The target is YtxJ, a bacillithiol system redox-active protein from Flavobacteriaceae. Its sequence is: MGLWDKLLGKEHETGREPDKPVFWKPLTERTQLDEIEAASYQQTQVIFKHSVSCGISSMAKRRFEKTAGDLADQIRFHLLVIQHHRDLSNEIATRFQVWHESPQLLVLKDGKVVTHASHWQIEGVALDTYQ

The site has two main parts: a hydrophobic stretch near the N-terminus, around Trp4, Leu7 and Leu8, and a loop and helix running from Val52 to Lys66, with Trp120 nearby.

The starting design is an 83-residue helical minibinder: SLEEEFPQLFLAAKGNARLRLILLITYMKKASKAGDKELFEKIKAVFDKYQDKIEDLIENKEDEALYERLFQVIEEIDEAFSQ

Predicted structure:
């Protein structure tokens, strides 16, 4: 048996089972940002700015997912991949007057960012208080 | 050889996130220095498969920094092979 075959396992999917799935809607176009802003008057919207080249971003996203899944029916979750949509990432910072950080979580209500957190602080956001 | 060493060491380091991160970084760099893109991609595939387990074991700032360094190394080597 080859050790590479043992490591890479032909039928293995991921090394992790999500405890509570969060449905991320990809945020890829400016028109979606307009829709998110408008929808925030009726339902809390979350934007997660994710960096695929950043280990802190990967860990922060996974840890956020473990607790945010309980709120998936009450809150809409949007994922922006910074490396793929830098202009939109900059647009968010300008539109909502929140300095860009990576990773960054933004919570929107009533057309405004009511809280934001970056890096290790993302885990500490009590989303249930923003329903 | 590098191709024989890495899988033995990585399997032996089960449960030790710091050692696995060091192995990933070290052997990706060695593959890059040797110009061995195929080996680099195989090591990267191992990281992709074990990423969630490694993240679950990271508990301190030093391991977090090492994890960030791994992403920097991947980006640098990917760019080098693209040129």
């Amino acid at each position: 048996m080859g050790l590479w075959d043992k490591l890479l396992g032909k039928e293995h999917e991921t090394g992790r089972e999500p405890d509570k799935p969060v449905f991320w809607k990809p945020l890829t176009e400016r028109t979606q940002l307009d829709e998110i802003e408008a929808a925030s008057y009726q339902q809390t919207q979350v934007i997660f700015k994710h960096s695929v080249s950043c280990g802190i971003s990967s860990m922060a996203k996974r840890r956020f997912e473990k607790t945010a899944g309980d709120l998936a029916d009450q809150i809409r979750f949007h994922l922006l991949v910074i490396q793929h949509h830098r202009d939109l990432s900059n647009e968010i910072a300008t539109r909502f007057q929140v300095w860009h950080e990576s990773p960054q979580l933004l919570v929107l209500k009533d057309g405004k960012v009511v809280t934001h957190a970056s890096h290790w602080q993302i885990e500490g956001v009590a989303l249930d208080t923003y329903q | 050889s590098l191709e024989e060493e890495f899988p033995q060491l990585f399997l032996a380091a089960k449960g030790n996130a710091r050692l696995r991160l060091i192995l990933l970084i070290t052997y990706m760099k060695k593959a890059s220095k040797a110009g061995d893109k195929e080996l680099f991609e195989k090591i990267k595939a191992v990281f992709d498969k074990y990423q969630d387990k490694i993240e679950d074991l990271i508990e301190n700032k030093e391991d977090e920094a090492l994890y960030e360094r791994l992403f920097q190394v991947i980006e640098e080597i990917d760019e080098a092979f693209s040129q």

Every structure and binding effect here is a computer prediction, not a measurement. All swaps are in the binder, and each design is compared with the baseline, the best design so far, initially the starting one.

Does Phe6Arg/Ile43Thr/Tyr50Trp/Glu68Pro weaken binding? Yes, it is predicted to, and no reliable pose emerges. Phe6 lay against target Trp4, Tyr50 against target Leu7, and Glu68 hydrogen-bonded to the backbone of target Gly55 and Ile56. Proline may also distort the binder's fourth helix, but no single swap can be blamed.

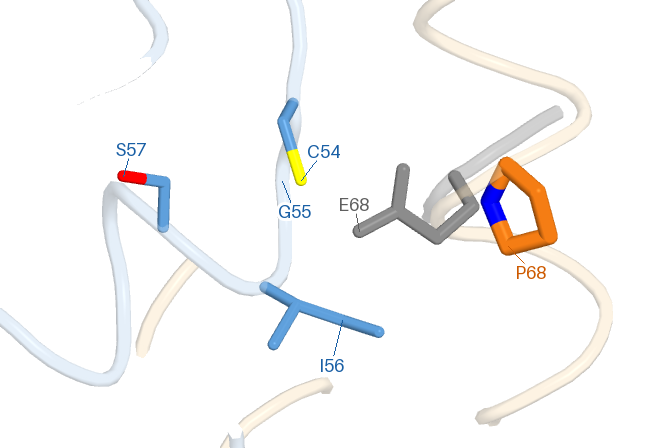
Glu68Pro, laid onto the baseline pose near target Gly55 and Ile56, with the old side chain gray, the new one orange and target residues blue. Only one of the repeated predictions is pictured each time, with dashes for its possible hydrogen bonds; the description keeps to bonds found in a majority of the models.

Would Gln51Ala/Asp52Trp/Glu64Trp/Glu68His be expected to raise or lower binding? Neither; it would likely stay about level. The old side chains include a hydrogen bond to target Ser58 and a salt bridge to target Arg62. The new pose is too uncertain to show what replaces them.

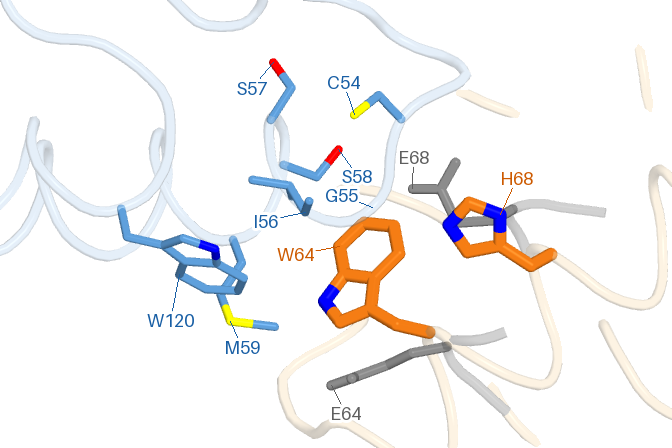
Glu64Trp and Glu68His near target Ile56, Met59 and Trp120.

With Phe6Tyr/Phe71Thr, would you call the result a stronger or weaker binder? Weaker, by prediction. Phe6 rested on target Trp4, and Phe71 covered target Ser53 through Gly55. Both swaps add polarity at packing positions, though without a dependable pose the cause stays open.

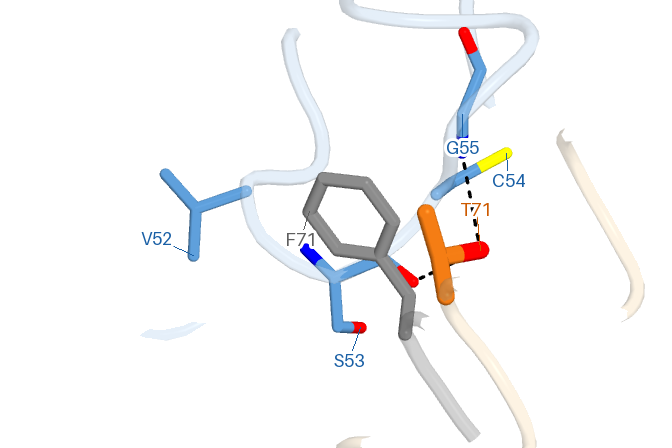
Phe71Thr beside target Val52 through Gly55.

Does Asp52Glu weaken binding? No, predicted binding looks unaffected. Glutamate keeps the charge that paired Asp52 with target Arg62, but the model cannot place this design firmly enough to say whether the pair survives.

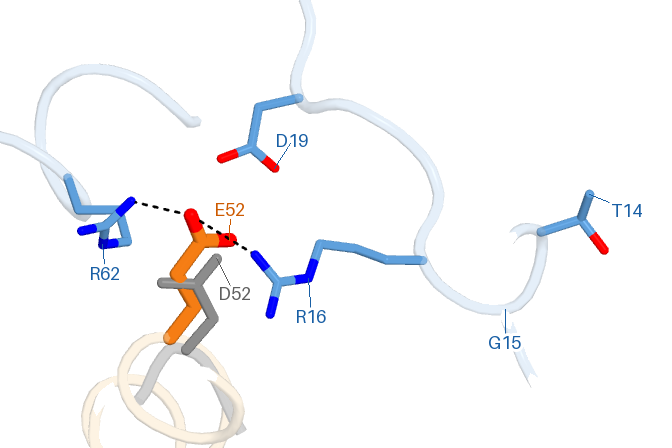
Asp52Glu with target Arg16 and Arg62.

Should Glu68Thr/Phe71Thr raise or lower binding? Neither, most likely. Thr68 gives up the hydrogen bonds to the target backbone, and Thr71 loses target Ser53. Both threonines and binder Tyr67 now touch target Ile56, which may compensate.

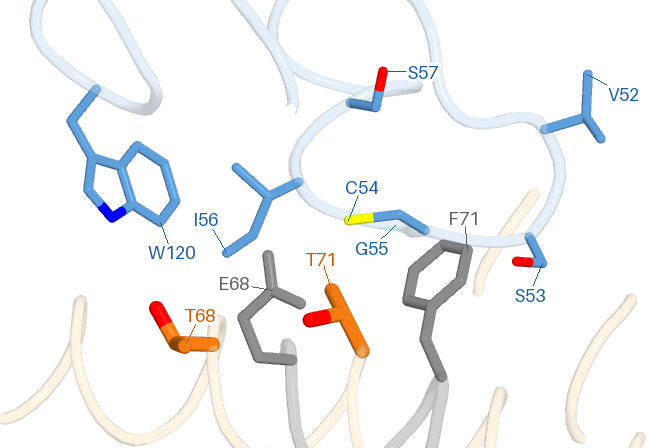
Phe71Thr and Glu68Thr beside target Cys54, Gly55 and Ile56.

Does Tyr50His/Glu55Ile make a stronger or weaker binder? Far stronger, the model predicts. Tyr50 leaned on target Leu7, whereas His50 hydrogen-bonds to its backbone, a bond binder Lys49 gives up. Ile55 drops glutamate's hydrogen bond to target Ser58 and salt bridge to target Arg62, and packs against both residues and Met59. A nonpolar side chain plausibly suits the methionine and the arginine's hydrocarbon stem.

Elsewhere, binder Glu64 gains a salt bridge to target Arg63, while binder Asp52 ends up near the like-charged target Glu65. The swaps share the credit, and this becomes the baseline.

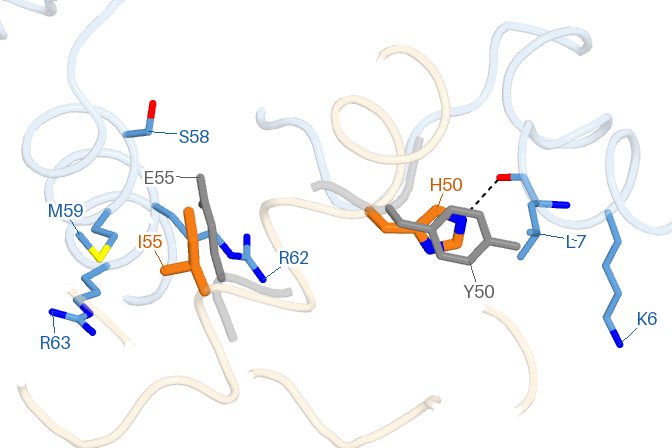
Glu55Ile and Tyr50His with target Leu7, Ser58, Met59 and Arg62.

Does Ile55Met weaken binding? Yes, sharply, in the prediction. Methionine still reaches target Met59 and Arg62, but both it and binder Tyr67 lose their packing on target Ser58. Being hydrophobic is apparently not enough; isoleucine's compact, branched shape may fit better than a flexible chain.

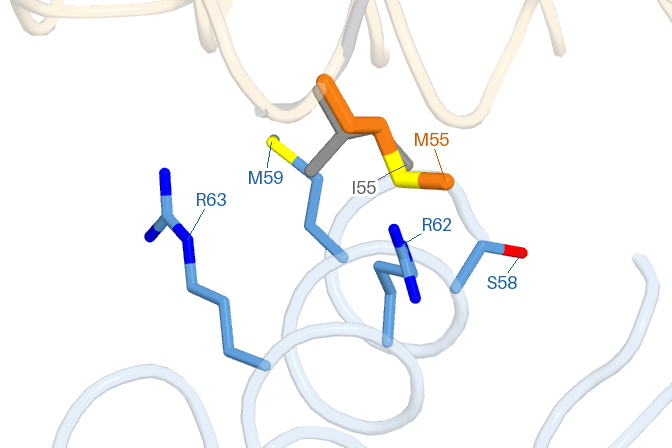
Ile55Met beside target Ser58, Met59 and Arg62.

Would you expect Glu3Leu/Gln51Arg/Asp56Asn/Glu64Gly to raise or lower binding? Lower it greatly, most likely, and the pose becomes unreliable. Asp56 formed salt bridges with target Arg62 and Lys66, and Glu64 with target Arg63. Removing those acids while adding an arginine probably suits this positive surface poorly.

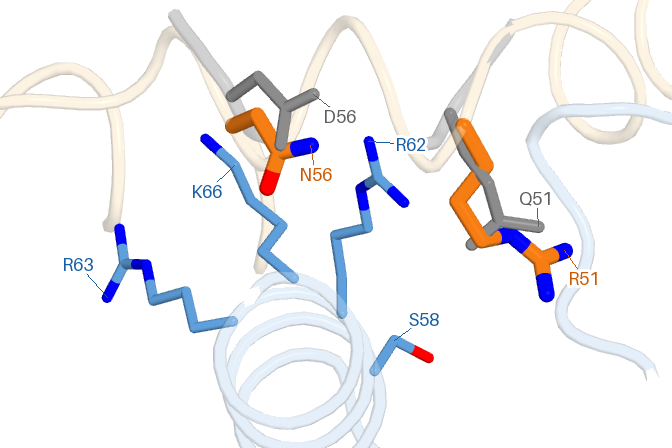
Asp56Asn and Gln51Arg, laid onto the baseline pose near target Ser58, Arg62 and Lys66.

Is the binder stronger or weaker with Phe71Tyr? Neither; it is modelled as comparable. The ring still covers target Ser53 through Gly55, and the added hydroxyl hydrogen-bonds to target Ser58. That bond may only repay the cost of leaving water.

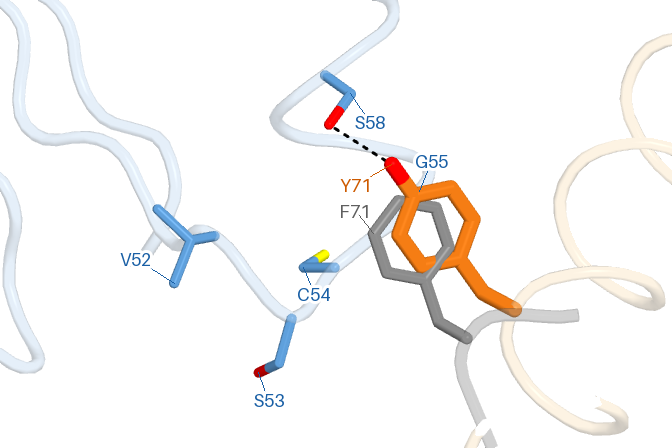
Phe71Tyr with target Ser53, Cys54, Gly55 and Ser58.

Does Lys49Phe weaken binding? No, computed binding barely moves. Lys49 only brushed the target, while phenylalanine settles against target Leu8, Gly9 and Arg16. Extra contact here brings no evident gain, and the baseline stands.

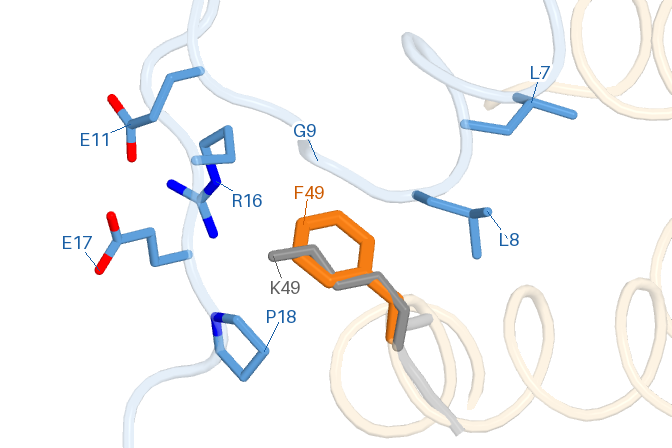
Lys49Phe near target Leu8, Gly9 and Arg16.

Would Glu3Asn/Lys42Ala/Ile55His/Phe71Tyr raise or lower expected binding? Lower it steeply, with no trustworthy pose. Glu3 and Lys42 both lay against target Trp4, and Ile55 against target Met59 and its neighbors. Tyr71 was tolerated alone, so suspicion falls on the other three swaps.

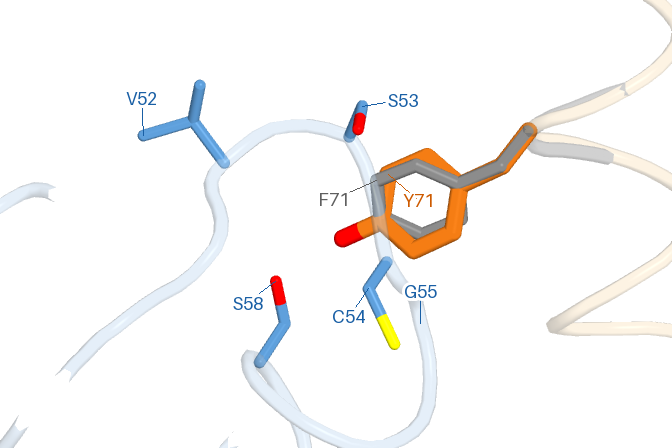
Phe71Tyr, laid onto the baseline pose beside target Ser53 through Gly55 and Ser58.

Would you call Gln8Arg/Leu21Ile/Lys49Arg/Ile55Glu a stronger or weaker binder? Weaker, as modelled. Arg49 gains a hydrogen bond to the backbone of target Leu8, Arg8 loosens the contact with target Leu3, and position 21 makes no lasting contact. Glu55 recovers its bond to target Ser58 but lacks isoleucine's packing on target Arg62. This fits a preference for Ile55 without isolating it.

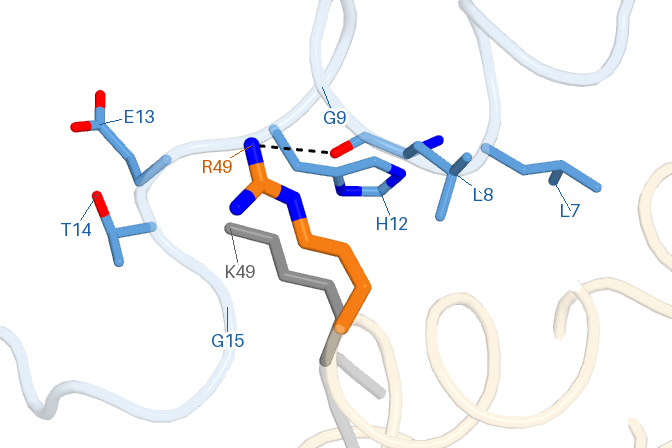
Lys49Arg near target Leu7, Leu8 and Gly9.

Does Lys53Val/Glu64Met weaken binding? Yes, the predicted loss is large. Val53 makes new contacts with target Glu13 and Arg16, and Met64 lies against target Ile56, Met59 and Trp120. However, the salt bridges from binder Glu64 to target Arg63 and from binder Asp56 to target Arg62 disappear. The added packing seems a poor trade for them.

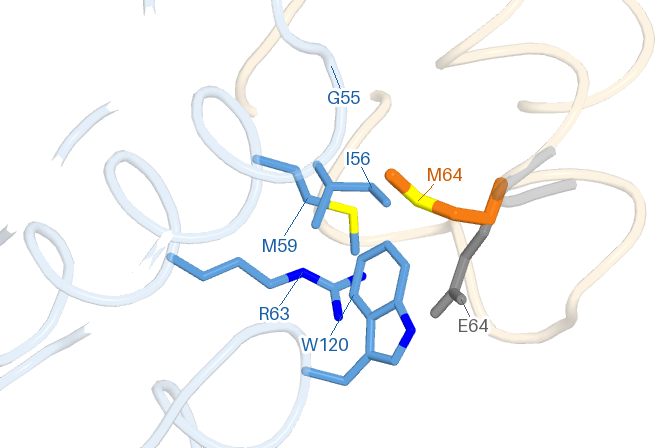
Glu64Met among target Ile56, Met59, Arg63 and Trp120.

Should Pro7Trp/Ile55Lys raise or lower binding? Lower it a great deal, most likely, leaving no convincing pose. Pro7 nestled against target Leu3 and Trp4, where tryptophan may be too bulky. Lys55 would replace isoleucine's packing with a positive charge beside target Arg62. Either could be responsible.

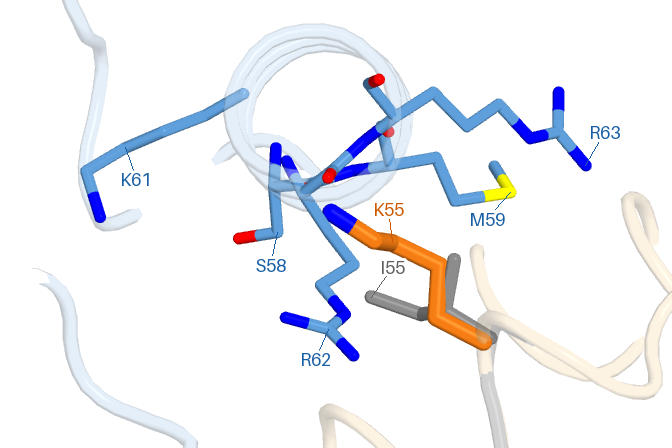
Ile55Lys, laid onto the baseline pose near target Met59, Arg62 and Arg63.

Does Ala45Ser give a stronger or weaker binder? Neither; the prediction is much as before. Both small side chains just graze target Leu8, so the hydroxyl probably has little to act on.

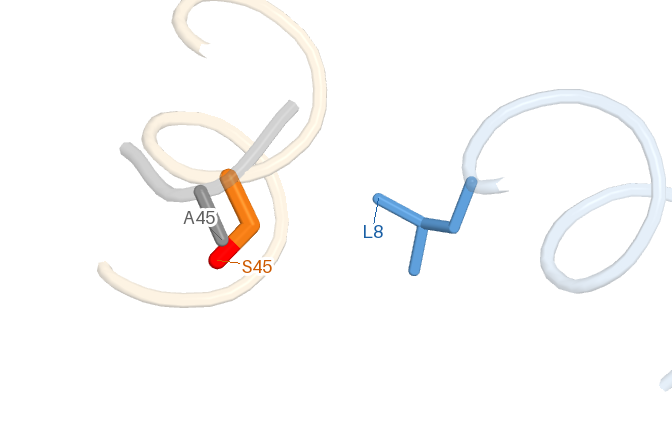
Ala45Ser beside target Leu8.

Does Asp48Glu weaken binding? No, it is predicted to strengthen it, and this becomes the baseline. Neither side chain holds a contact with the target, yet binder Gln51 and Tyr67 gain hydrogen bonds to target Ser58. The effect seems indirect: glutamate favors helices more than aspartate does and may steady the binder's third helix.

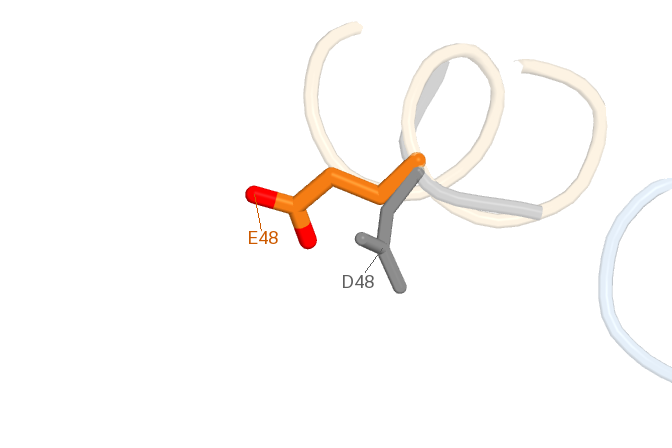
Asp48Glu, with no target residue close enough to draw.

Would Lys30Arg/Lys49Phe/Asp52Tyr/Phe71Tyr be expected to raise or lower binding? Raise it, most likely, and all four swaps are kept. Tyr52 still rests on target Arg62, adds a hydrogen bond to target Lys61 and removes the like-charge pairing with target Glu65. Phe49 extends from target Leu8 to Gly9, Tyr71 bonds to target Ser58, and position 30 stays clear of the target. Phe49 and Tyr71 each did little alone on the previous baseline, so Tyr52 is a plausible contributor, though it is never tested separately.

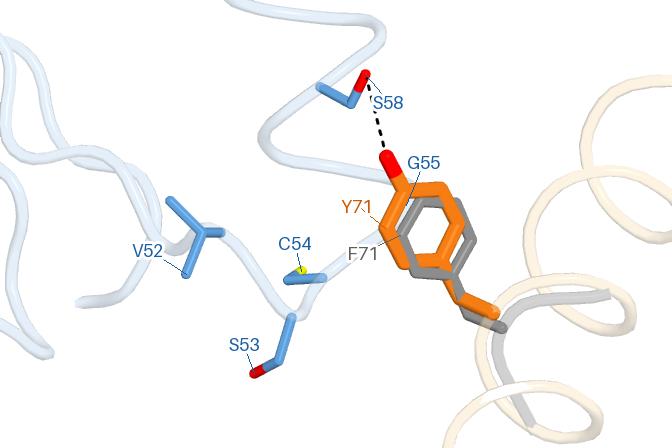
Phe71Tyr against target Ser53, Cys54, Gly55 and Ser58.

This last design is the best overall, with a confidently modelled interface and far stronger predicted binding than the start. It carries Lys30Arg/Asp48Glu/Lys49Phe/Tyr50His/Asp52Tyr/Glu55Ile/Phe71Tyr: SLEEEFPQLFLAAKGNARLRLILLITYMKRASKAGDKELFEKIKAVFEFHQYKIIDLIENKEDEALYERLYQVIEEIDEAFSQ

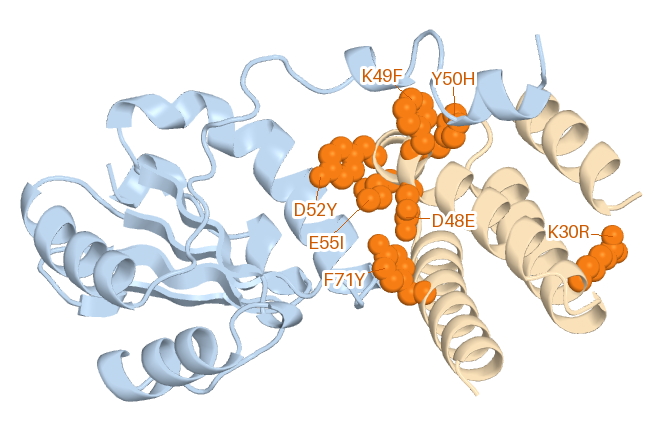
The final complex, with the target pale blue, the binder pale orange and the side chains that differ from the start as orange spheres.

For this target, the predictions favor a largely nonpolar cradle for its Leu3, Trp4, Leu7 and Leu8, built from binder Phe6, Pro7, Phe10, Leu11, Leu39, Ile43 and Val46, with His50 bonding to the target backbone. Against target Met59 and Arg62, they favor branched, hydrophobic isoleucine at binder position 55. Binder acids at 56 and 64 complement target Arg62, Arg63 and Lys66, while binder Gln51, Tyr67 and Tyr71 offer hydrogen bonds to target Ser58. The best design also has tyrosine at binder position 52, reaching target Lys61, and glutamate at 48, outside the interface.

The predictions argue against methionine at binder position 55 and, less directly because other swaps came along, against polar or charged residues there, stripping the acids at 56 and 64, or disturbing the residues around target Trp4. An extra contact alone does not reliably improve predicted binding.